The nanobody covers a mixed patch of its target, part helix and part loop, in which an exposed aromatic pair sits beside a greasy helical face and a cluster of basic and polar side chains. The target is a TfoX/Sxy family protein from Chloroflexota, and the sequence used may be only one domain of it. Residues in both chains are numbered sequentially from the first one shown.

Target sequence: MRGDLVKLRNIGAKSAAKLADIGVTSSSQLAEMGAVEAYRRLRSQRDVNIAMLWALQGALLDLPWYDLPPDIKQALLDELAEQPSAPDAQF

Starting nanobody: QVQLAESGGGLVQPGGSLRLSCSASGGDFDFDLTGWYRQAPGKQRELVASIVRDPSGRTNYADSVKGRFTISRDNVEKRVYLEMNNLKPEDTAVYYCNAQDPWDDYWGQGTQVTVSS

The two are predicted to dock like this:
């Protein structure tokens, strides 16, 4: 049960440790948060490549990050670009 | 920090062969996707060949090198190779090793390949 993140495709010990820093310690928590929100939280703490977004979604879909379909990549980018609607209350 | 090192470049006549090798120092050579790029003067860097780490060993090649170049990976020695056969003057370039995983994207300093009579 503990450490089941490392059983996901694309997620090794390094990624699991970084996900724990943002409060994600299980595959269920990653699935509930979703790849885009997890990526945003990781990015707020450090420089991360866009490939980590592919890796997080691929982990949920059981696909290698380098084989994530282009239409899925585009949907993730569209969702990432839509994030600011909630922060418009912060000027 | 991981540093990639290329070797095997040099001067060769048209039709000749070379074998490039890439290794890493300063860390483990355990990357999901590795490969070779090349850059000729005045041109953009282009993919030559890539290979995945997973057991499939799937490869990808630029159309211009298919049938002449072969990429391979030695998991024991932690090296990636590019066998270049039937070399042509248009293959003249600096060849770069590249290694990627979701966190990291590393490049070597390059090795010159010159195909000239």
């Amino acid at each position: 049960m503990r450490g089941d993140l490392v059983k996901l495709r694309n997620i090794g010990a390094k990624s699991a440790a970084k996900l724990a820093d943002i409060g994600v310690t299980s595959s269920s928590q990653l699935a509930e948060m979703g790849a885009v929100e997890a990526y945003r939280r990781l990015r707020s703490q450090r420089d991360v490549n866009i490939a980590m977004l592919w890796a997080l979604q691929g982990a949920l879909l059981d696909l290698p990050w380098y084989d994530l379909p282009p239409d899925i990549k585009q949907a993730l980018l569209d969702e990432l670009a839509e994030q600011p609607s909630a922060p418009d209350a912060q000027f | 920090q991981v540093q990639l090192a290329e070797s095997g470049g040099g001067l060769v006549q048209p039709g000749g062969s070379l074998r490039l090798s890439c290794s890493a120092s300063g860390g483990d050579f355990d990357f999901d996707l590795t490969g070779w790029y090349r850059q000729a003067p005045g041109k953009q860097r282009e993919l030559v060949a890539s290979i995945v780490r997973d057991p499939s060993g799937r490869t990808n090649y630029a159309d211009s090198v298919k049938g002449r170049f072969t990429i391979s990976r030695d998991n024991v020695e932690k090296r990636v190779y590019l066998e270049m056969n039937n070399l042509k003057p248009e293959d003249t370039a600096v060849y770069y090793c590249n290694a990627q995983d979701p966190w990291d994207d590393y490049w070597g300093q390059g090795t010159q390949v010159t195909v000239s009579s």

On the target, the helices contribute K14, S15, K18, A51, M52 and A55, and the loops contribute R46, D47, V48, N49, W65, Y66 and D67. The starting nanobody met this surface with all three CDRs. In CDR1, D32 hydrogen-bonded to W65 and lay against W65 and Y66, while L33 also rested on W65. In CDR2, V52 touched Y66, D54 hydrogen-bonded to Y66, and R58 formed a salt bridge with D67. CDR3 reached furthest: Q100 sat against W65, P102 nestled among M52, A55 and W65, and W103 was buried among K14, S15, K18, R46, V48 and M52, with a hydrogen bond to S15. Beside it, D104 formed a salt bridge with K14.

Both the structures and the effects on binding described here were computed by a structure prediction model; none was measured at the bench. In each round, substitutions were made in the best design so far, called the template.

## Round 1: D101K

The D101K variant, set against the template, was predicted to be a weaker binder of the target. Position 101 lies in CDR3, between Q100 and P102. The template's aspartate made only slight contact with W65 of the target, and the lysine that replaced it could not be placed reliably. The substitution swapped a short acid for a long base close to a surface that already carries K14, K18 and R46, so charge repulsion may have contributed. D101 was kept.

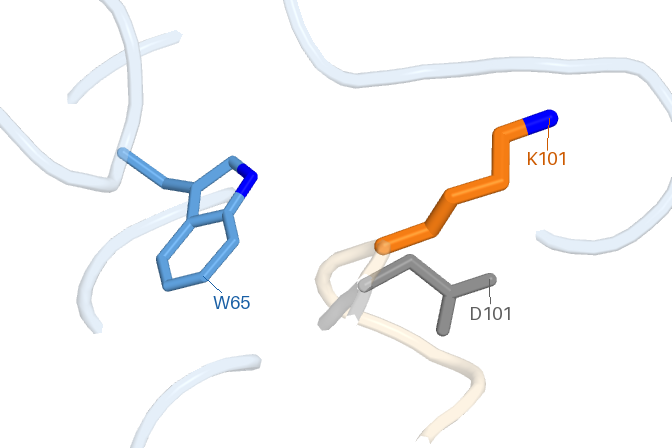
Close-up of D101K near target residue W65, with the old side chain in gray, the new one in orange and the target in blue. These views use one predicted model apiece and draw its polar contacts as dashes; the text counts only contacts that most of the models share.

## Round 2: D104N

D104N was worth a look, because it was predicted to improve binding to the target. This CDR3 residue follows W103. As aspartate it formed a salt bridge with the target's K14; as asparagine it gave that up and had only light contact with N49. The contacts alone would not have suggested a gain. One possible reason is that a neutral amide gives up its water more cheaply than a charged acid and still suits a polar neighbor such as N49. N104 was carried forward into the template.

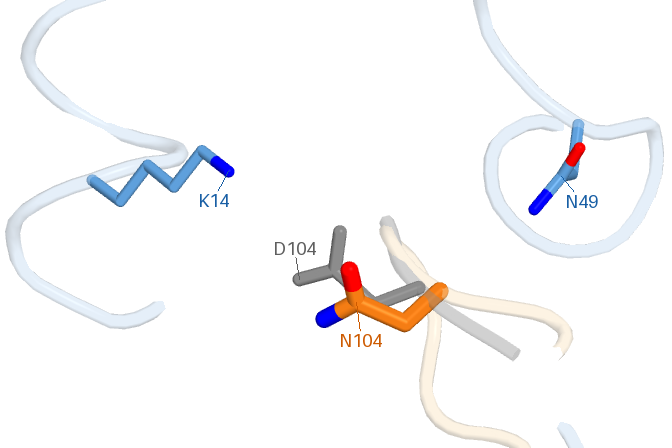
Close-up of D104N, with target residues K14 and N49.

## Round 3: D105N

Put simply, D105N was predicted to make the binder hold the target about as tightly as before. Position 105 is at the far end of the CDR3 contact region, where both the old aspartate and the new asparagine only grazed N49. Nearby, P102 gained a backbone-to-backbone hydrogen bond with M52, but this brought no clear predicted benefit. The substitution removed a charge at the edge of the interface, where it probably mattered little. The template kept D105.

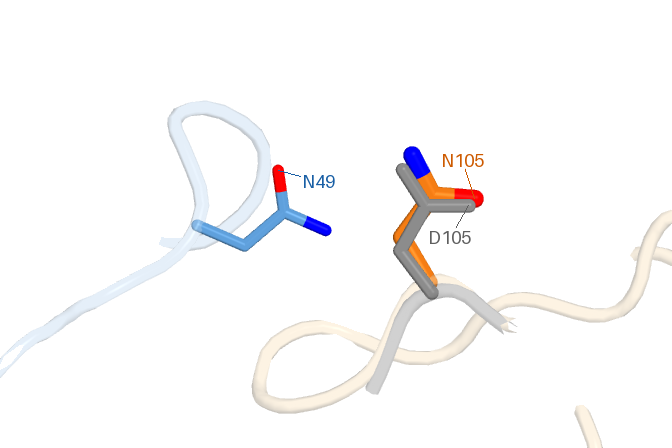
Close-up of D105N, with target residue N49.

## Round 4: Q100E

The Q100E variant, set against the template, was predicted to be a much weaker binder of the target. Q100 opens the CDR3 contact region and lay against W65. Glutamate is nearly the same size and kept that contact, so the contacts do not account for such a large drop. The difference between the two side chains is charge, and an acid resting on an aromatic ring with no polar partner on the target may have been poorly compensated. Q100 was retained.

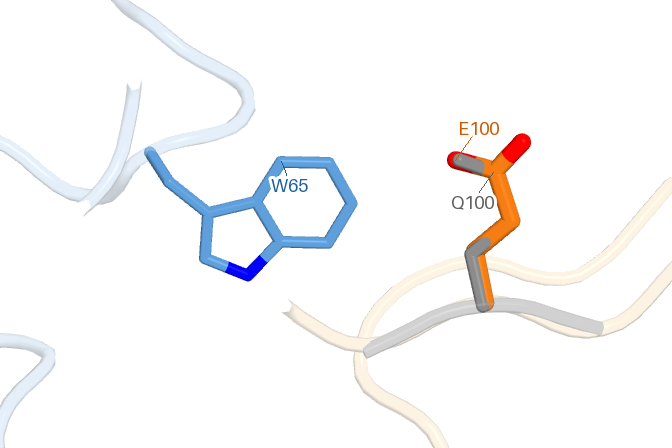
Close-up of Q100E, with target residue W65.

## Round 5: D54E

D54E was worth a look, because it was predicted to impair binding to the target. In the template, D54 in CDR2 hydrogen-bonded to Y66. Glutamate carries the same charge on a longer side chain, yet it made no lasting contact with the target. The extra length probably fitted this spot less well than the compact aspartate did. D54 stayed in the template.

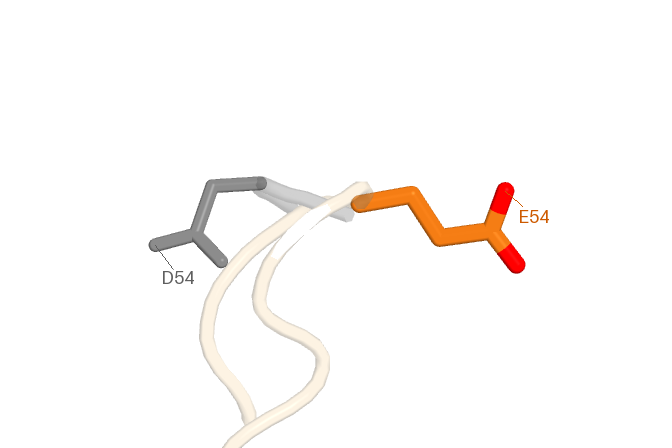
Close-up of D54E, with the old binder laid onto the new pose; no target residue is near enough to be drawn.

## Round 6: F29L/R53K/D105N

Put simply, F29L/R53K/D105N was predicted to make the binder hold the target more tightly. F29 in CDR1 and R53 in CDR2 had no lasting contact with the target, and neither did the leucine and lysine that replaced them. N105, like D105, only brushed N49. The visible change was elsewhere in CDR3: Q100 gained a hydrogen bond to N49, D101 gained one through its backbone, and P102 formed a backbone-to-backbone hydrogen bond with the same residue.

D105N alone had made no clear difference in the same template, so it probably does not explain the gain by itself. Whether L29, K53 or the combination was responsible was not separated. All three substitutions were carried forward, joining N104.

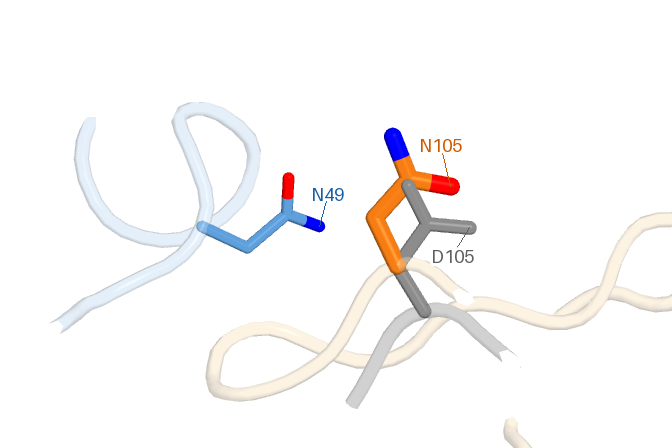
Close-up of D105N, one of the three substitutions made together, with target residue N49.

## Round 7: D101H

The D101H variant, set against the template, was predicted to be a much weaker binder of the target. D101 now held N49 through its backbone. Histidine lost that hydrogen bond and made only light contact with N49, A51 and W65. The damage spread along the loop: Q100 lost its hydrogen bond to N49, P102 lost its backbone pairing with N49, and W103 no longer lay against R46. The bulkier ring probably disturbed the loop's fit. D101 was kept.

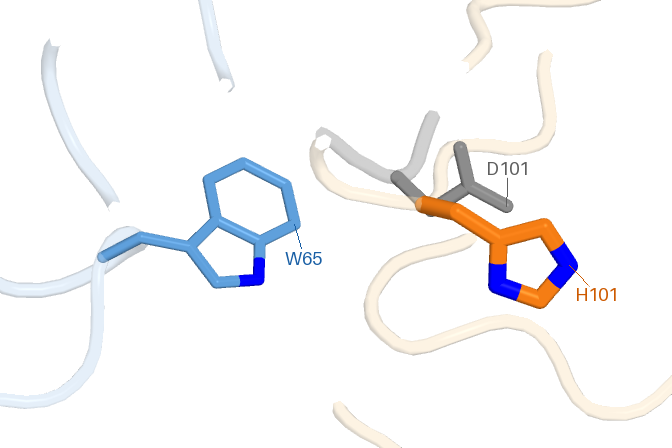
Close-up of D101H, with target residue W65.

## Round 8: D32K/D101N/N104L

D32K/D101N/N104L was worth a look, because it was predicted to impair binding to the target severely. In the template, D32 hydrogen-bonded to W65 and rested on W65 and Y66, while D101 and N104 each held N49 through a backbone hydrogen bond. None of the three replacements could be placed with confidence. The set reversed a charge in CDR1 and put a greasy leucine where a polar residue had faced N49, either of which could have hurt. Because the substitutions came together, the loss cannot be assigned to any one of them. None was carried forward.

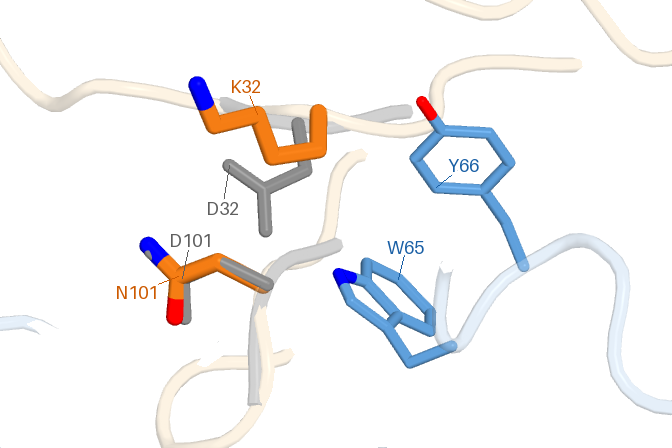
Close-up of D32K and D101N from the triple substitution, with target residues W65 and Y66.

## Round 9: D101G

Put simply, D101G was predicted to make the binder hold the target far less tightly. The template's D101 contributed a backbone hydrogen bond to N49. Glycine has a backbone too, so in principle it could have kept that bond, but its position could not be predicted reliably. With no side chain, glycine is more flexible, and the loop may have lost the shape that presented its backbone to N49. D101 remained.

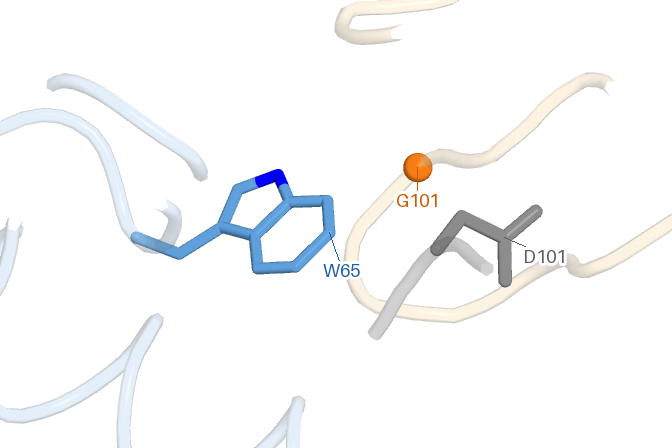
Close-up of D101G, with target residue W65.

## Round 10: D54S

The D54S variant, set against the template, was predicted to be a roughly equivalent binder of the target. Serine is shorter than aspartate and uncharged, and it lost the hydrogen bond to Y66 without making another lasting contact. That bond therefore seemed dispensable in this template, and its loss is unlikely to be the whole explanation for the weaker D54E. A small polar residue was apparently tolerated here. The template kept D54.

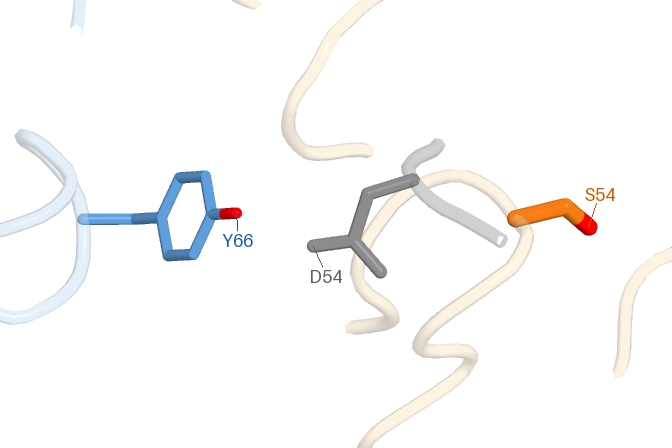
Close-up of D54S, with target residue Y66.

## Round 11: V52M

V52M was worth a look, because it was predicted to impair binding to the target severely. V52 is a CDR2 residue that lies against the ring of Y66. Methionine is also hydrophobic and still touched Y66, so the contacts do not explain the size of the drop. Methionine is longer and more flexible than valine, and may have fitted less neatly beside the ring. V52 was retained.

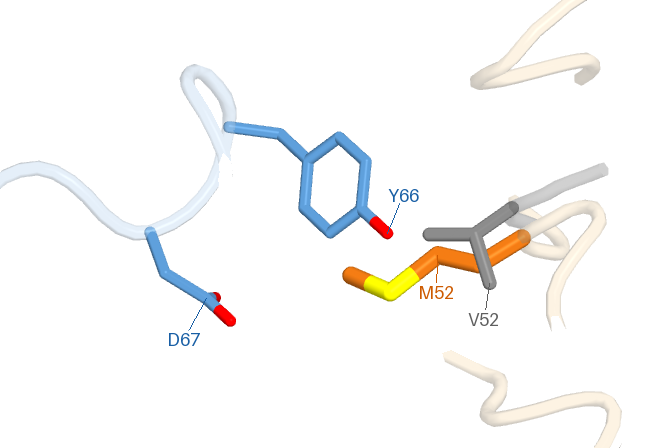
Close-up of V52M, with target residues Y66 and D67.

## Round 12: D32I/D101E/N105H

Put simply, D32I/D101E/N105H was predicted to make the binder hold the target far less tightly. The template's D32 had both a hydrogen bond to W65 and contact with W65 and Y66, D101 held N49 through its backbone, and N105 touched N49 lightly. None of the new side chains settled into a dependable position. Isoleucine cannot replace the polar interaction D32 made with W65, which may have been part of the problem, but the three effects were not separated. The template was unchanged.

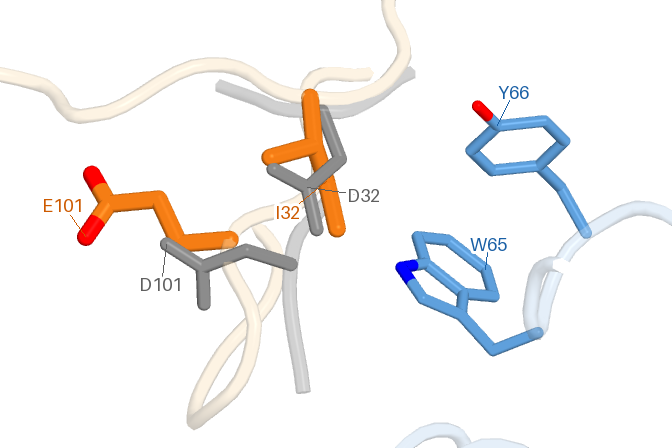
Close-up of D32I and D101E from the triple substitution, with the variant laid onto the earlier design's pose and target residues W65 and Y66.

## Round 13: Q100E

The Q100E variant, set against the template, was predicted to be a stronger binder of the target. The same substitution had looked much weaker in round 4, before L29, K53 and N105 were present. In the newer template, Q100 already hydrogen-bonded to N49 as well as resting on W65. Glutamate kept both interactions and added contact with N49 and A51. A polar partner already in reach may have made the acid easier to accommodate. E100 was carried forward.

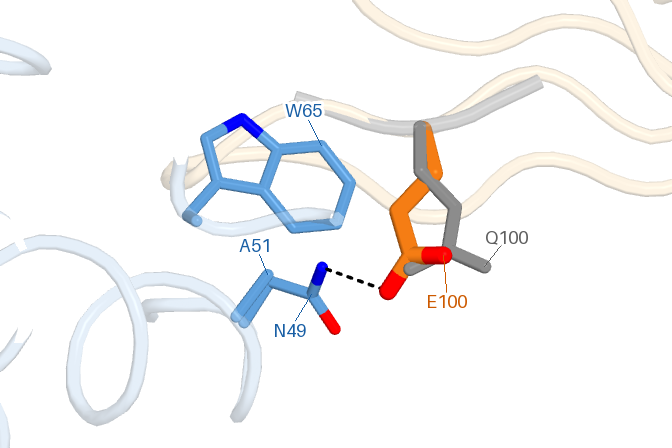
Close-up of Q100E, with target residues N49, A51 and W65.

## Round 14: E100P

E100P was worth a look, because it was predicted to impair binding to the target severely. E100 had hydrogen-bonded to N49 and lain against N49, A51 and W65; proline only skimmed N49 and W65. Elsewhere, K53 gained contact with Y66 and P102 with A51, but D54 lost its hydrogen bond to Y66. Proline has no polar side chain to offer N49, which probably outweighed the new contacts. E100 stayed.

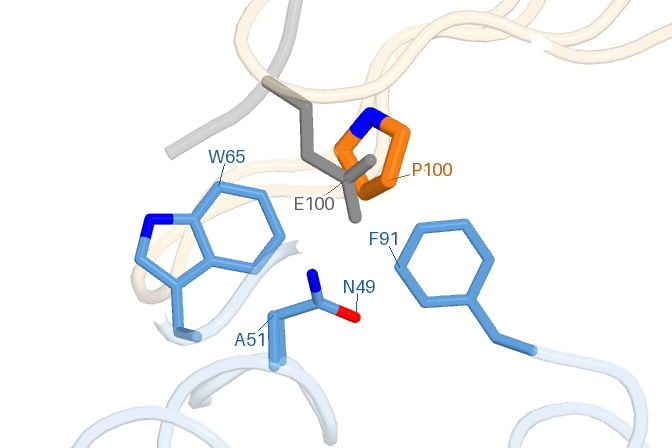
Close-up of E100P, with target residues N49, A51, W65 and F91.

## Round 15: D54S

Put simply, D54S was predicted to make the binder hold the target far less tightly. In round 10, before E100 was in place, the same substitution had made little difference. Serine again lost the hydrogen bond to Y66, but this time P102 also lost its backbone pairing with N49. The tolerance for serine therefore depended on the rest of the design, perhaps because the CDR3 grip on N49 was disturbed as well. D54 was kept.

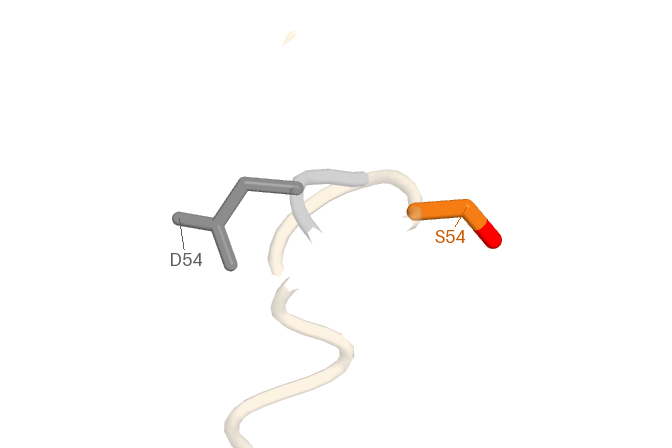
Close-up of D54S, with the old binder laid onto the new pose; no target residue is near enough to be drawn.

## Round 16: P102N

The P102N variant, set against the template, was predicted to be a much weaker binder of the target. P102 sat among M52, A55 and W65 and paired with N49 through its backbone. Asparagine could not be placed reliably. Its polar side chain is a poor match for such a hydrophobic pocket, which probably explains much of the loss. P102 was retained.

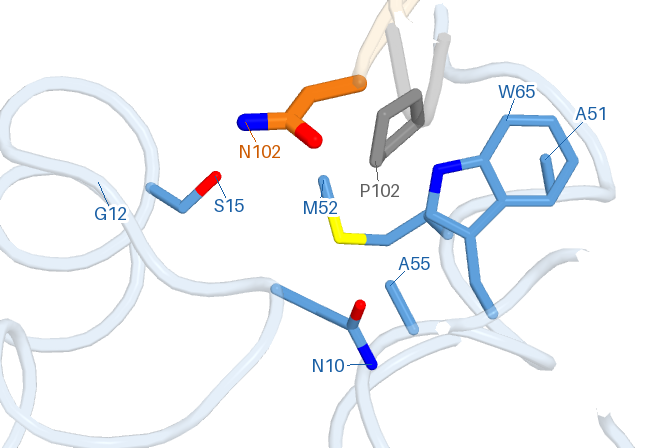
Close-up of P102N, with the variant laid onto the earlier design's pose and target residues N10, G12, S15, A51, M52, A55 and W65.

## Final design

The best design was the round 13 template, which differs from the starting nanobody by F29L, R53K, Q100E, D104N and D105N. It was predicted to bind far more strongly than the start, through an interface modelled with confidence.

Final nanobody: QVQLAESGGGLVQPGGSLRLSCSASGGDLDFDLTGWYRQAPGKQRELVASIVKDPSGRTNYADSVKGRFTISRDNVEKRVYLEMNNLKPEDTAVYYCNAEDPWNNYWGQGTQVTVSS

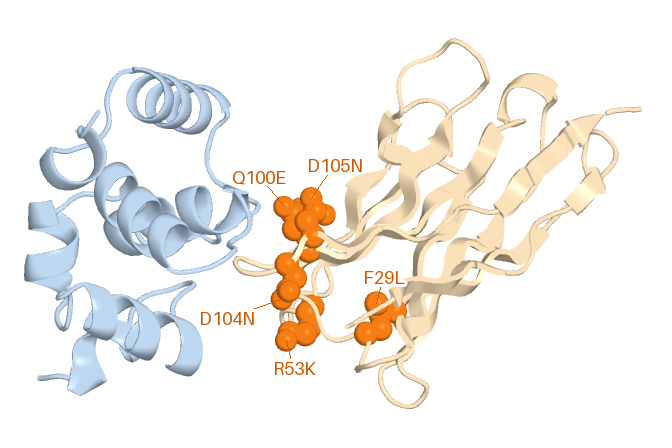
The whole final complex, with the target in pale blue, the binder in pale orange and the side chains that differ from the start as orange spheres.

## What this target wants from a binder

The predictions favor a CDR3 that grips N49 while filling the hydrophobic ground beside it. At 102, proline suited the pocket of M52, A55 and W65, and polar asparagine did not. W103 has the broadest contact, reaching K14, S15, K18, R46, V48 and M52. It was never varied, so the case for a large aromatic there rests on contacts alone.

Around that core, aspartate is favored at 101: lysine, histidine and glycine were all predicted to be weaker, and asparagine and glutamate appeared only in losing combinations. At 104, neutral asparagine was preferred to aspartate despite the lost salt bridge with K14. Glutamate is favored at 100 only once the loop already reaches N49; the same acid was predicted to be harmful earlier, and proline was harmful later.

In CDR2, the predictions favor compact valine at 52 against Y66, and aspartate at 54. Glutamate was weaker at 54, and serine was tolerated in one template but not in a later one. In CDR1, D32 appears useful against W65, though it was replaced only alongside other residues. L33 against W65 and R58 with D67 look worth keeping, but neither was tested. The benefit of L29, K53 and N105 belongs to the set, since N105 alone changed little.

What to avoid is extra length beside Y66, polar side chains in the proline pocket, and changes at 101 that disturb the loop's hold on N49.